# Redesigning a minibinder against a Bbp16 family capsid cement protein

The target was a Bbp16 family capsid cement protein.

Target sequence: MAILDNELTFSNAQAVTATAVSTNVVDLGVDRDIGVGEPVYLAVQVGTAFAGLTSLTVTLQTSDDNNTFTDLFSSGAIALADLTAGAQPVRAVVPSKTGRYLRVKYTVEGDGTAGTVTASLLLGPSGYRAYPSGIPVPYFSAS

Starting binder: SELMMLIKQLKKQIAFTKRELKKAEKKGNSKKVRERIEMLRENLRELEAELRRYERELMREMMA

Backbone model:
Amino acid sequence: MAILDNELTFSNAQAVTATAVSTNVVDLGVDRDIGVGEPVYLAVQVGTAFAGLTSLTVTLQTSDDNNTFTDLFSSGAIALADLTAGAQPVRAVVPSKTGRYLRVKYTVEGDGTAGTVTASLLLGPSGYRAYPSGIPVPYFSAS
Amino acid sequence: SELMMLIKQLKKQIAFTKRELKKAEKKGNSKKVRERIEMLRENLRELEAELRRYERELMREMMA
Repeated sequence: MAILDNELTFSNAQAVTATAVSTNVVDLGVDRDIGVGEPVYLAVQVGTAFAGLTSLTVTLQTSDDNNTFTDLFSSGAIALADLTAGAQPVRAVVPSKTGRYLRVKYTVEGDGTAGTVTASLLLGPSGYRAYPSGIPVPYFSAS
Repeated sequence: SELMMLIKQLKKQIAFTKRELKKAEKKGNSKKVRERIEMLRENLRELEAELRRYERELMREMMA
């Protein structure tokens, strides 16, 4: 079961026509235990197809203070031809050792005129995005 | 297969992490640099362990 959870979502149909960071920063906090039992993945999906740009680079970043971010993973340049509606250009393992905060940076080469992304943390390689409330998965319990 | 795609993605992440580790090892010995090196080393171990798990699963599928 896949459910969009705002606490695990970096971008929800975010328009990206120029270099920007994700609208949301995911705060892992001390009470969350991501990756216990299963790996956590960053998943990025294209909503509206991109236009105008030459390439998009997607970078997962981490921080201890929500101010200074360092890179955990970069996709490299994703060509415009691969940024069609519904494409899933990024599925990357999120290591269990990160800073408290995660965000995604979208680096645009060229002059973007269209394109949206939805980006979130997913549990396991099967592509679940979040667990609903009441599932015995302590990783996502509200505090 | 989807498993082969995940293995390919893990190999890219391992390569990225190794490059970042080499860069960090050249930047001196400050506390921030040491913390990033430790994080990158732990991340590399986890990625390599995950790759070995997926490679074993791929072998099982090929032998079934």

All structures and binding effects described here came from computation rather than measurement.

## Round 1: Q13P+M39F+E46R

The takeaway for Q13P+M39F+E46R was that predicted binding deteriorated sharply, with no reliable docking arrangement. Binder Q13, on helix 1, had rested against target F73, A92 and V93 and hydrogen-bonded to the V93 backbone. On helix 2, M39 had contacted target L72, and E46 had bonded to both the side chain and backbone of target S96. Proline tends to disrupt a helix, and arginine reverses glutamate's charge, so either could have been responsible. The starting design remained the reference.

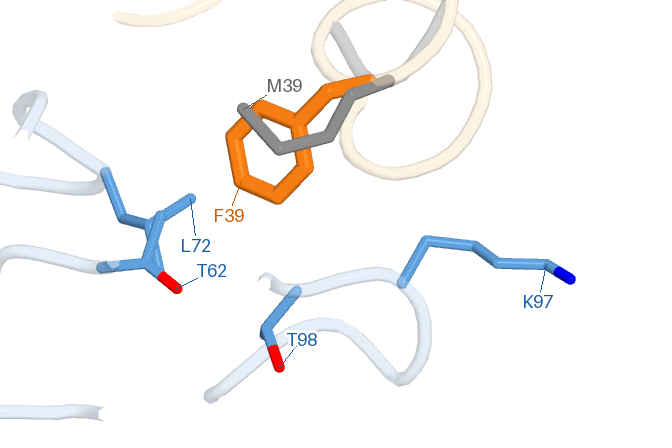
M39F near target L72 and K97, with the variant laid onto the earlier design's pose; the old side chain is gray, the new one orange and the target's residues blue. Only one of the repeated predictions is pictured each time, with dashes for its possible hydrogen bonds; only those that persist from model to model count as bonds in the text.

## Round 2: E50Q

In the calculations, E50Q appeared to be neutral, and it was not kept. The binder's glutamate on helix 2 had leaned on target P39, whereas glutamine only grazed target P39, Y41 and V93. The two side chains are similar in size, so the negative charge probably contributed little here.

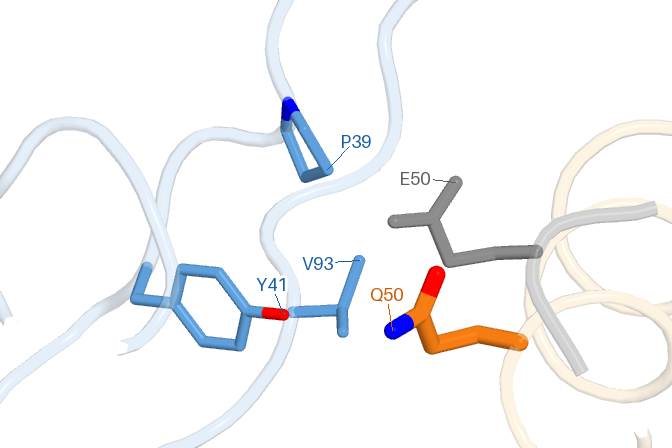
E50Q with target P39, Y41 and V93.

## Round 3: F16W+E50H

For the binder carrying F16W+E50H, association was predicted to be favored over the reference. On helix 1, F16 had lain along target strand residues L72, F73 and S74, and tryptophan extended that coverage to D71. Binder H50 preserved the contact with target P39. The broader indole was an appealing explanation, although a histidine ring can also sit well against proline. Both replacements entered the reference.

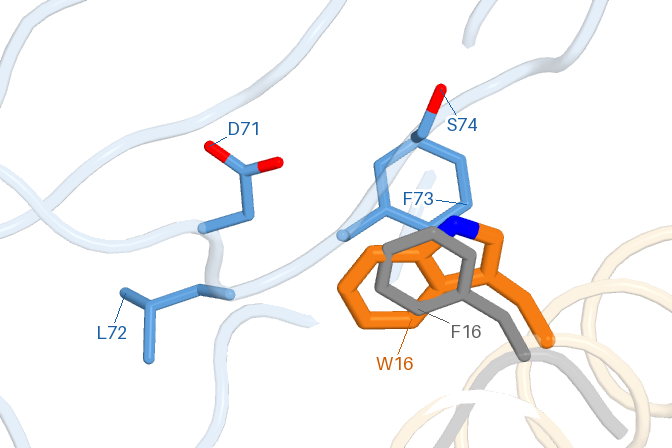
F16W with target D71, L72, F73 and S74.

## Round 4: E2L+W16Y+E46M

The binder with E2L+W16Y+E46M was predicted to be a far weaker hit than the reference, and it could not be placed with confidence. Binder E2 had only brushed target Y128, so I would look to the other positions. Tyrosine offered less ring surface to target D71 through S74, and methionine could not reproduce the hydrogen bonds from binder E46 to target S96. The reference stood.

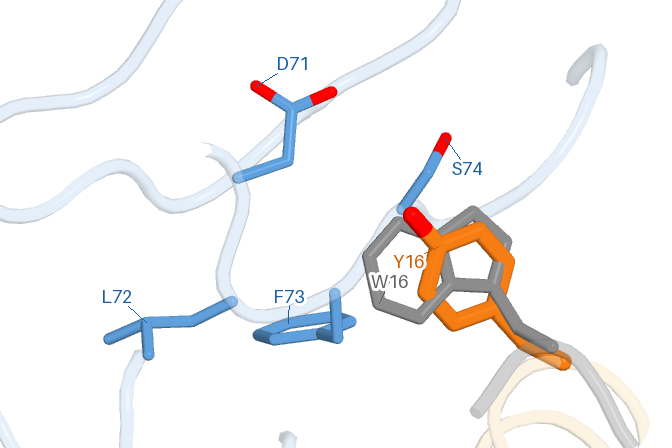
W16Y with target D71, L72, F73 and S74.

## Round 5: E2S+L6F+Q13R

Predicted affinity for E2S+L6F+Q13R was severely compromised, and the set was dropped. No dependable complex emerged. Binder E2 was peripheral, but L6 on helix 1 had nestled against target Y41, R91 and Y128, where a rigid ring might have fitted poorly. Arginine at binder position 13 also put a longer, charged group where glutamine had met target F73, A92 and the V93 backbone.

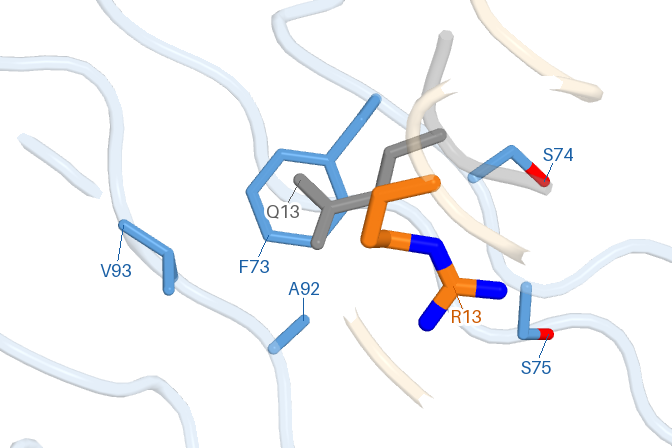
Q13R with target F73, S74, S75, A92 and V93.

## Round 6: W16H+E42K

With W16H+E42K, the upshot was a steep fall in computed binding, and the reference was retained. The model found no convincing placement. Histidine was a smaller, more polar cover for target D71 through S74 than tryptophan. Binder E42, on helix 2, had only skimmed target K97, but lysine there would have brought like charges together. Either change could explain the loss.

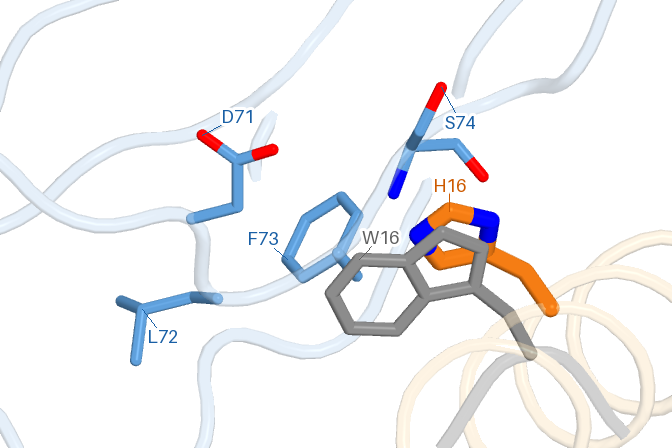
W16H with target D71, L72, F73 and S74.

## Round 7: R36K+E42D+E46W

By the prediction, R36K+E42D+E46W appeared to compromise binding, and it was set aside. Binder D42 gained a salt bridge to target K97, and W46 spread over target P39, V93, P95 and S96. However, the hydrogen bonds from position 46 to target S96 disappeared. So did the one from binder R36, on helix 2, to the target D71 backbone, as lysine made no lasting contact. The added contacts apparently did not repay those losses.

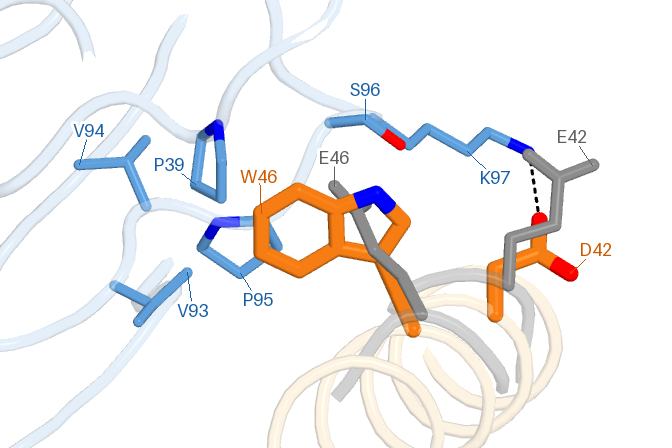
E46W and E42D with target P39, V93, P95, S96 and K97.

## Round 8: E46K

For the binder carrying E46K, modelled association was strongly disfavored relative to the reference, which stayed in place. This replacement alone left the binder without a credible pose. Glutamate had fitted against target P95 and S96, and its carboxylate could accept hydrogen bonds from the serine's hydroxyl and backbone. Lysine's amine can only donate them, and it would have added positive charge near target K97. I read this as a need for an acceptor at that loop.

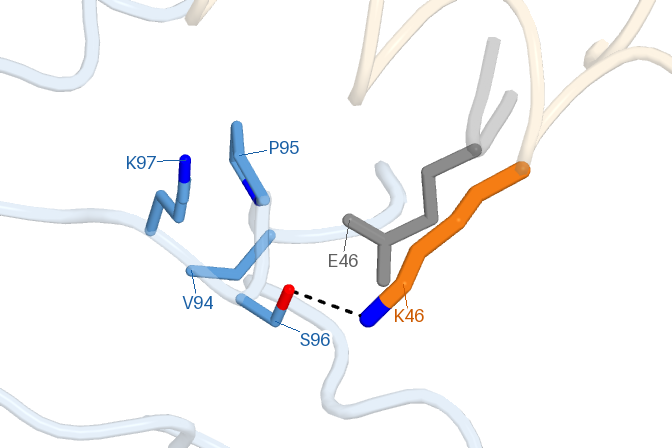
E46K with target V94, P95, S96 and K97.

## Round 9: Q9N+M39F+L47H

The Q9N+M39F+L47H binder was a weaker predicted hit than the reference and went no further. Shortening Q9 on helix 1 reduced its packing against target R91 to a glancing contact. Binder F39 still met target L72, while H47 on helix 2 kept leucine's contact with target V93 and added P95. The shorter reach at position 9 may have mattered, as may a polar ring against nonpolar target residues.

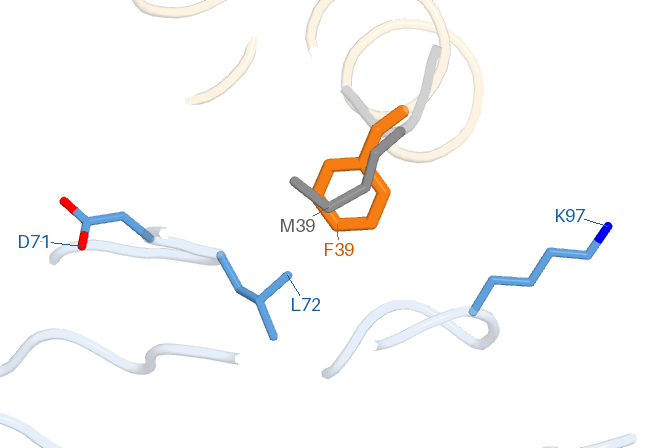
M39F with target D71, L72 and K97.

## Round 10: N43Q+E46R+L47N

Computed affinity for N43Q+E46R+L47N was badly compromised, so the reference did not change. There was no trustworthy pose to inspect. Binder N43, on helix 2, had contacted target P95, and L47 had covered target V93, a job poorly suited to a small polar amide. Arginine at position 46 removed the acceptor for target S96, which the lysine result suggested could be enough by itself.

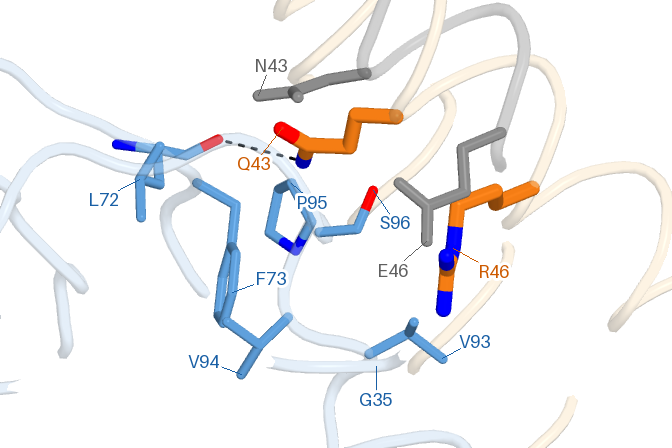
E46R and N43Q with target F73, V93, V94, P95 and S96.

## Round 11: E2A+M39F+L47S

The takeaway for E2A+M39F+L47S was that predicted binding deteriorated, and the variant was discarded. Binder position 2 remained marginal to target Y128, and F39 again met target L72. Serine at position 47 no longer held target V93. The binder also shifted, and its Q13 lost contact with target A92. Removing leucine's hydrophobic support was a plausible cause, though M39F could not be cleared.

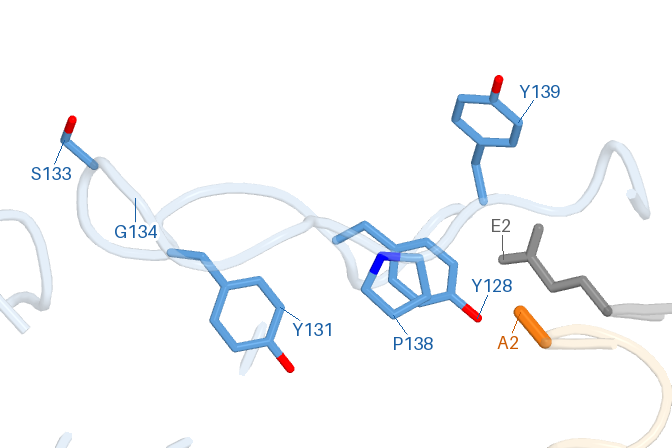
E2A with target Y128, Y131, P138 and Y139.

## Round 12: N43I

In the model, N43I appeared to boost binding, and it joined the reference. Both residues packed against target P95, so the gain probably lay in the character of the contact: a branched hydrocarbon suits a proline ring better than an amide that must give up water. Binder L10, on helix 1, loosened its contact with target V93, but the net result was still favorable.

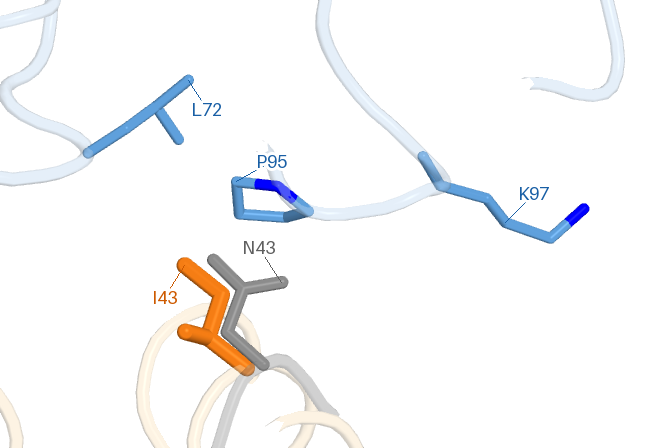
N43I with target L72, P95 and K97.

## Round 13: L10E+R36K+R53A

For the binder carrying L10E+R36K+R53A, predicted association was heavily disfavored, and the reference held. Binder K36 gave up arginine's packing on target T70 and its bond to the D71 backbone. E10 only grazed target V93, as leucine had, but brought a charge beside that nonpolar residue. A53, on helix 2, lost faint contacts with target E38 and P39. The pose also moved, and binder H50 came off target P39, so the damage was hard to assign.

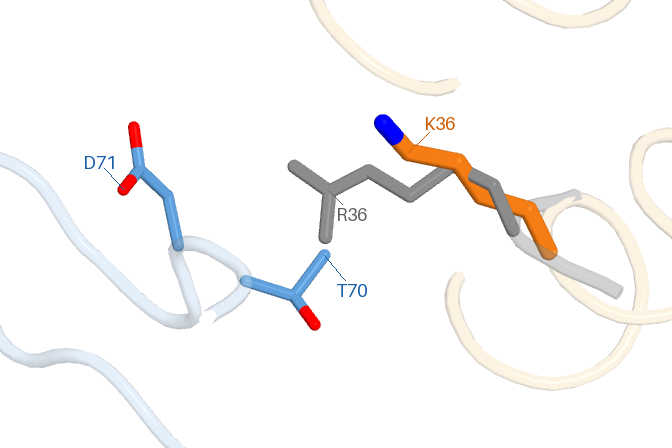
R36K with target T70 and D71.

## Round 14: Q13L

The Q13L binder was a much weaker predicted hit than the reference and was not retained. It had no well-defined position on the target. Leucine might seem a natural partner for target F73, A92 and V93, but its side chain cannot hydrogen-bond to the V93 backbone. Since this replacement came alone, it suggested that the site needed glutamine's polar tip, its unbranched shape, or both.

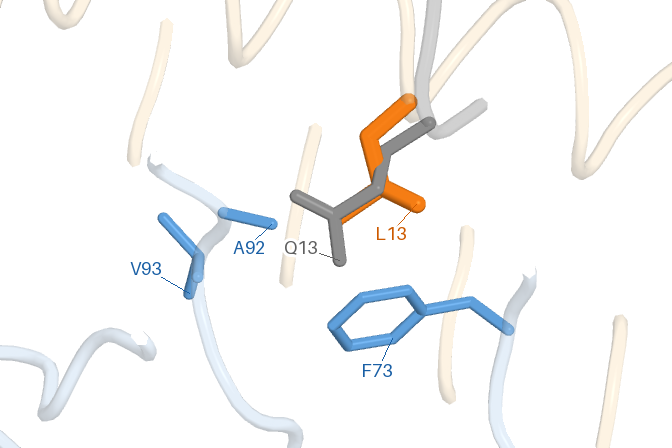
Q13L with target F73, A92 and V93.

## Round 15: Q9N+Q13F+E46R

Expected affinity for Q9N+Q13F+E46R was greatly compromised, leaving the reference unchanged. Again the binder could not be docked reliably. Its Q9 had been packing against target R91 and bonding to that residue's backbone, which asparagine might have been too short to reach. The other replacements removed the binder groups that bonded to target V93 and S96, so all three anchors were at risk together.

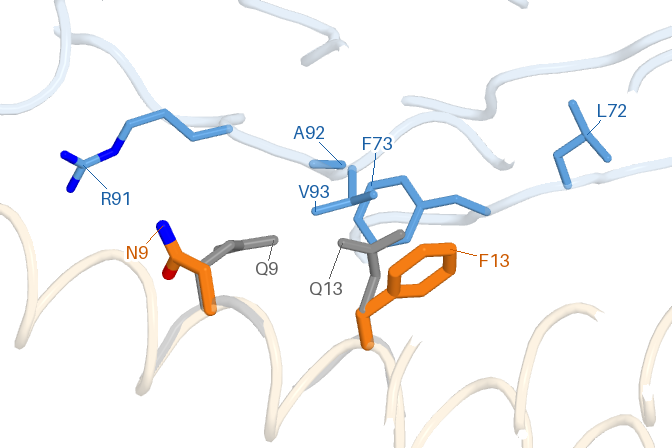
Q13F and Q9N near target F73, R91, A92 and V93, with the variant laid onto the earlier design's pose.

## Round 16: Q13M+R53K+Y54H

For Q13M+R53K+Y54H, the upshot was that computed binding deteriorated greatly, and the reference stayed. Methionine preserved the binder's packing on target F73, A92 and V93 but lacked the backbone hydrogen bond. On helix 2, H54 lost tyrosine's bond to target Y41, and K53 made no persistent contact. Target V93 also traded binder L47 for H50. Packing alone seemed insufficient at position 13, although the lost bond at position 54 could share the blame.

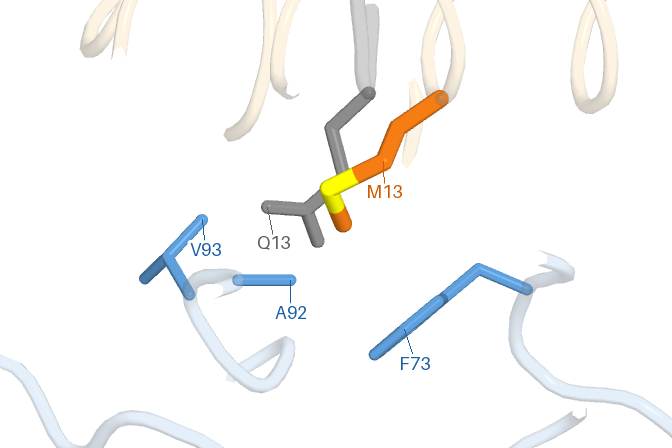
Q13M with target F73, A92 and V93.

## Round 17: L10V+K32N+L47M

The calculations indicated that L10V+K32N+L47M boosted binding, and this variant became the reference. Binder M47 kept leucine's contact with target V93 and also reached P95, while binder Q9 gained packing on target A92. V10 remained marginal to target V93, and neither residue at binder position 32 had a stable target contact. A flexible, nonpolar side chain spanning valine and proline was the likeliest explanation, but it was never tested alone.

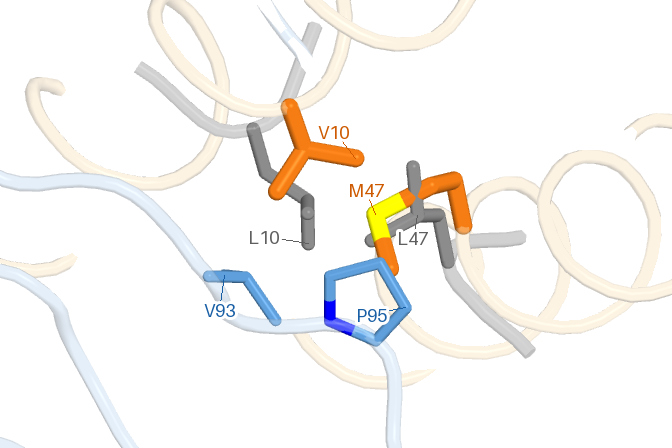
L47M and L10V with target V93 and P95.

## The resulting design

The best design carried L10V+F16W+K32N+N43I+L47M+E50H. It was predicted to bind far better than the starting binder, with a confidently modelled interface.

Final sequence: SELMMLIKQVKKQIAWTKRELKKAEKKGNSKNVRERIEMLREILREMEAHLRRYERELMREMMA

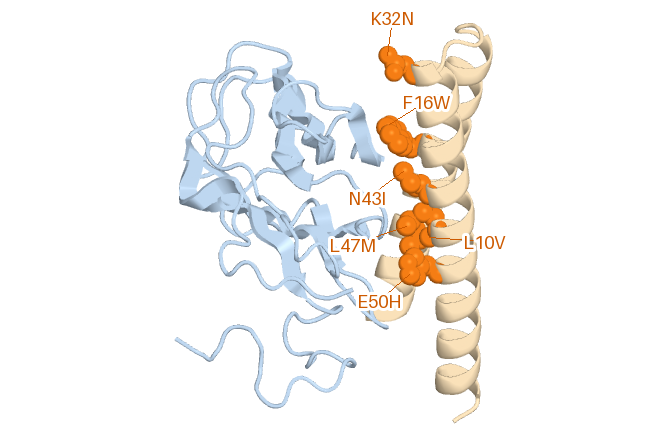
The whole final complex, with the target pale blue, the binder pale orange and the side chains that differ from the start as orange spheres.

## What this target wants from a binder

The predictions favored two polar anchors on the binder: Q13, bonded to the target V93 backbone, and E46, bonded to target S96. Every variant that altered either fared worse, and Q13L and E46K each did so alone.

Around those anchors, the models favored broad or nonpolar binder side chains: W16 along target D71 through S74, I43 on target P95, and M47 across target V93 and P95. Only I43 had its benefit isolated. H50, which arrived with W16, covered target P39.

Supporting contacts in the best model came from binder L6 and Y54 at target Y41, Q9 at target R91 and A92, R36 at the target D71 backbone, and E42 in a salt bridge with target K97.

The predictions argued most firmly against trading either anchor for a hydrophobic or positively charged side chain. More tentatively, since these replacements came in combinations, they disfavored a smaller ring at binder position 16, a polar residue at 47, lysine at 36 or 42, phenylalanine at 39 and a shorter side chain at 9.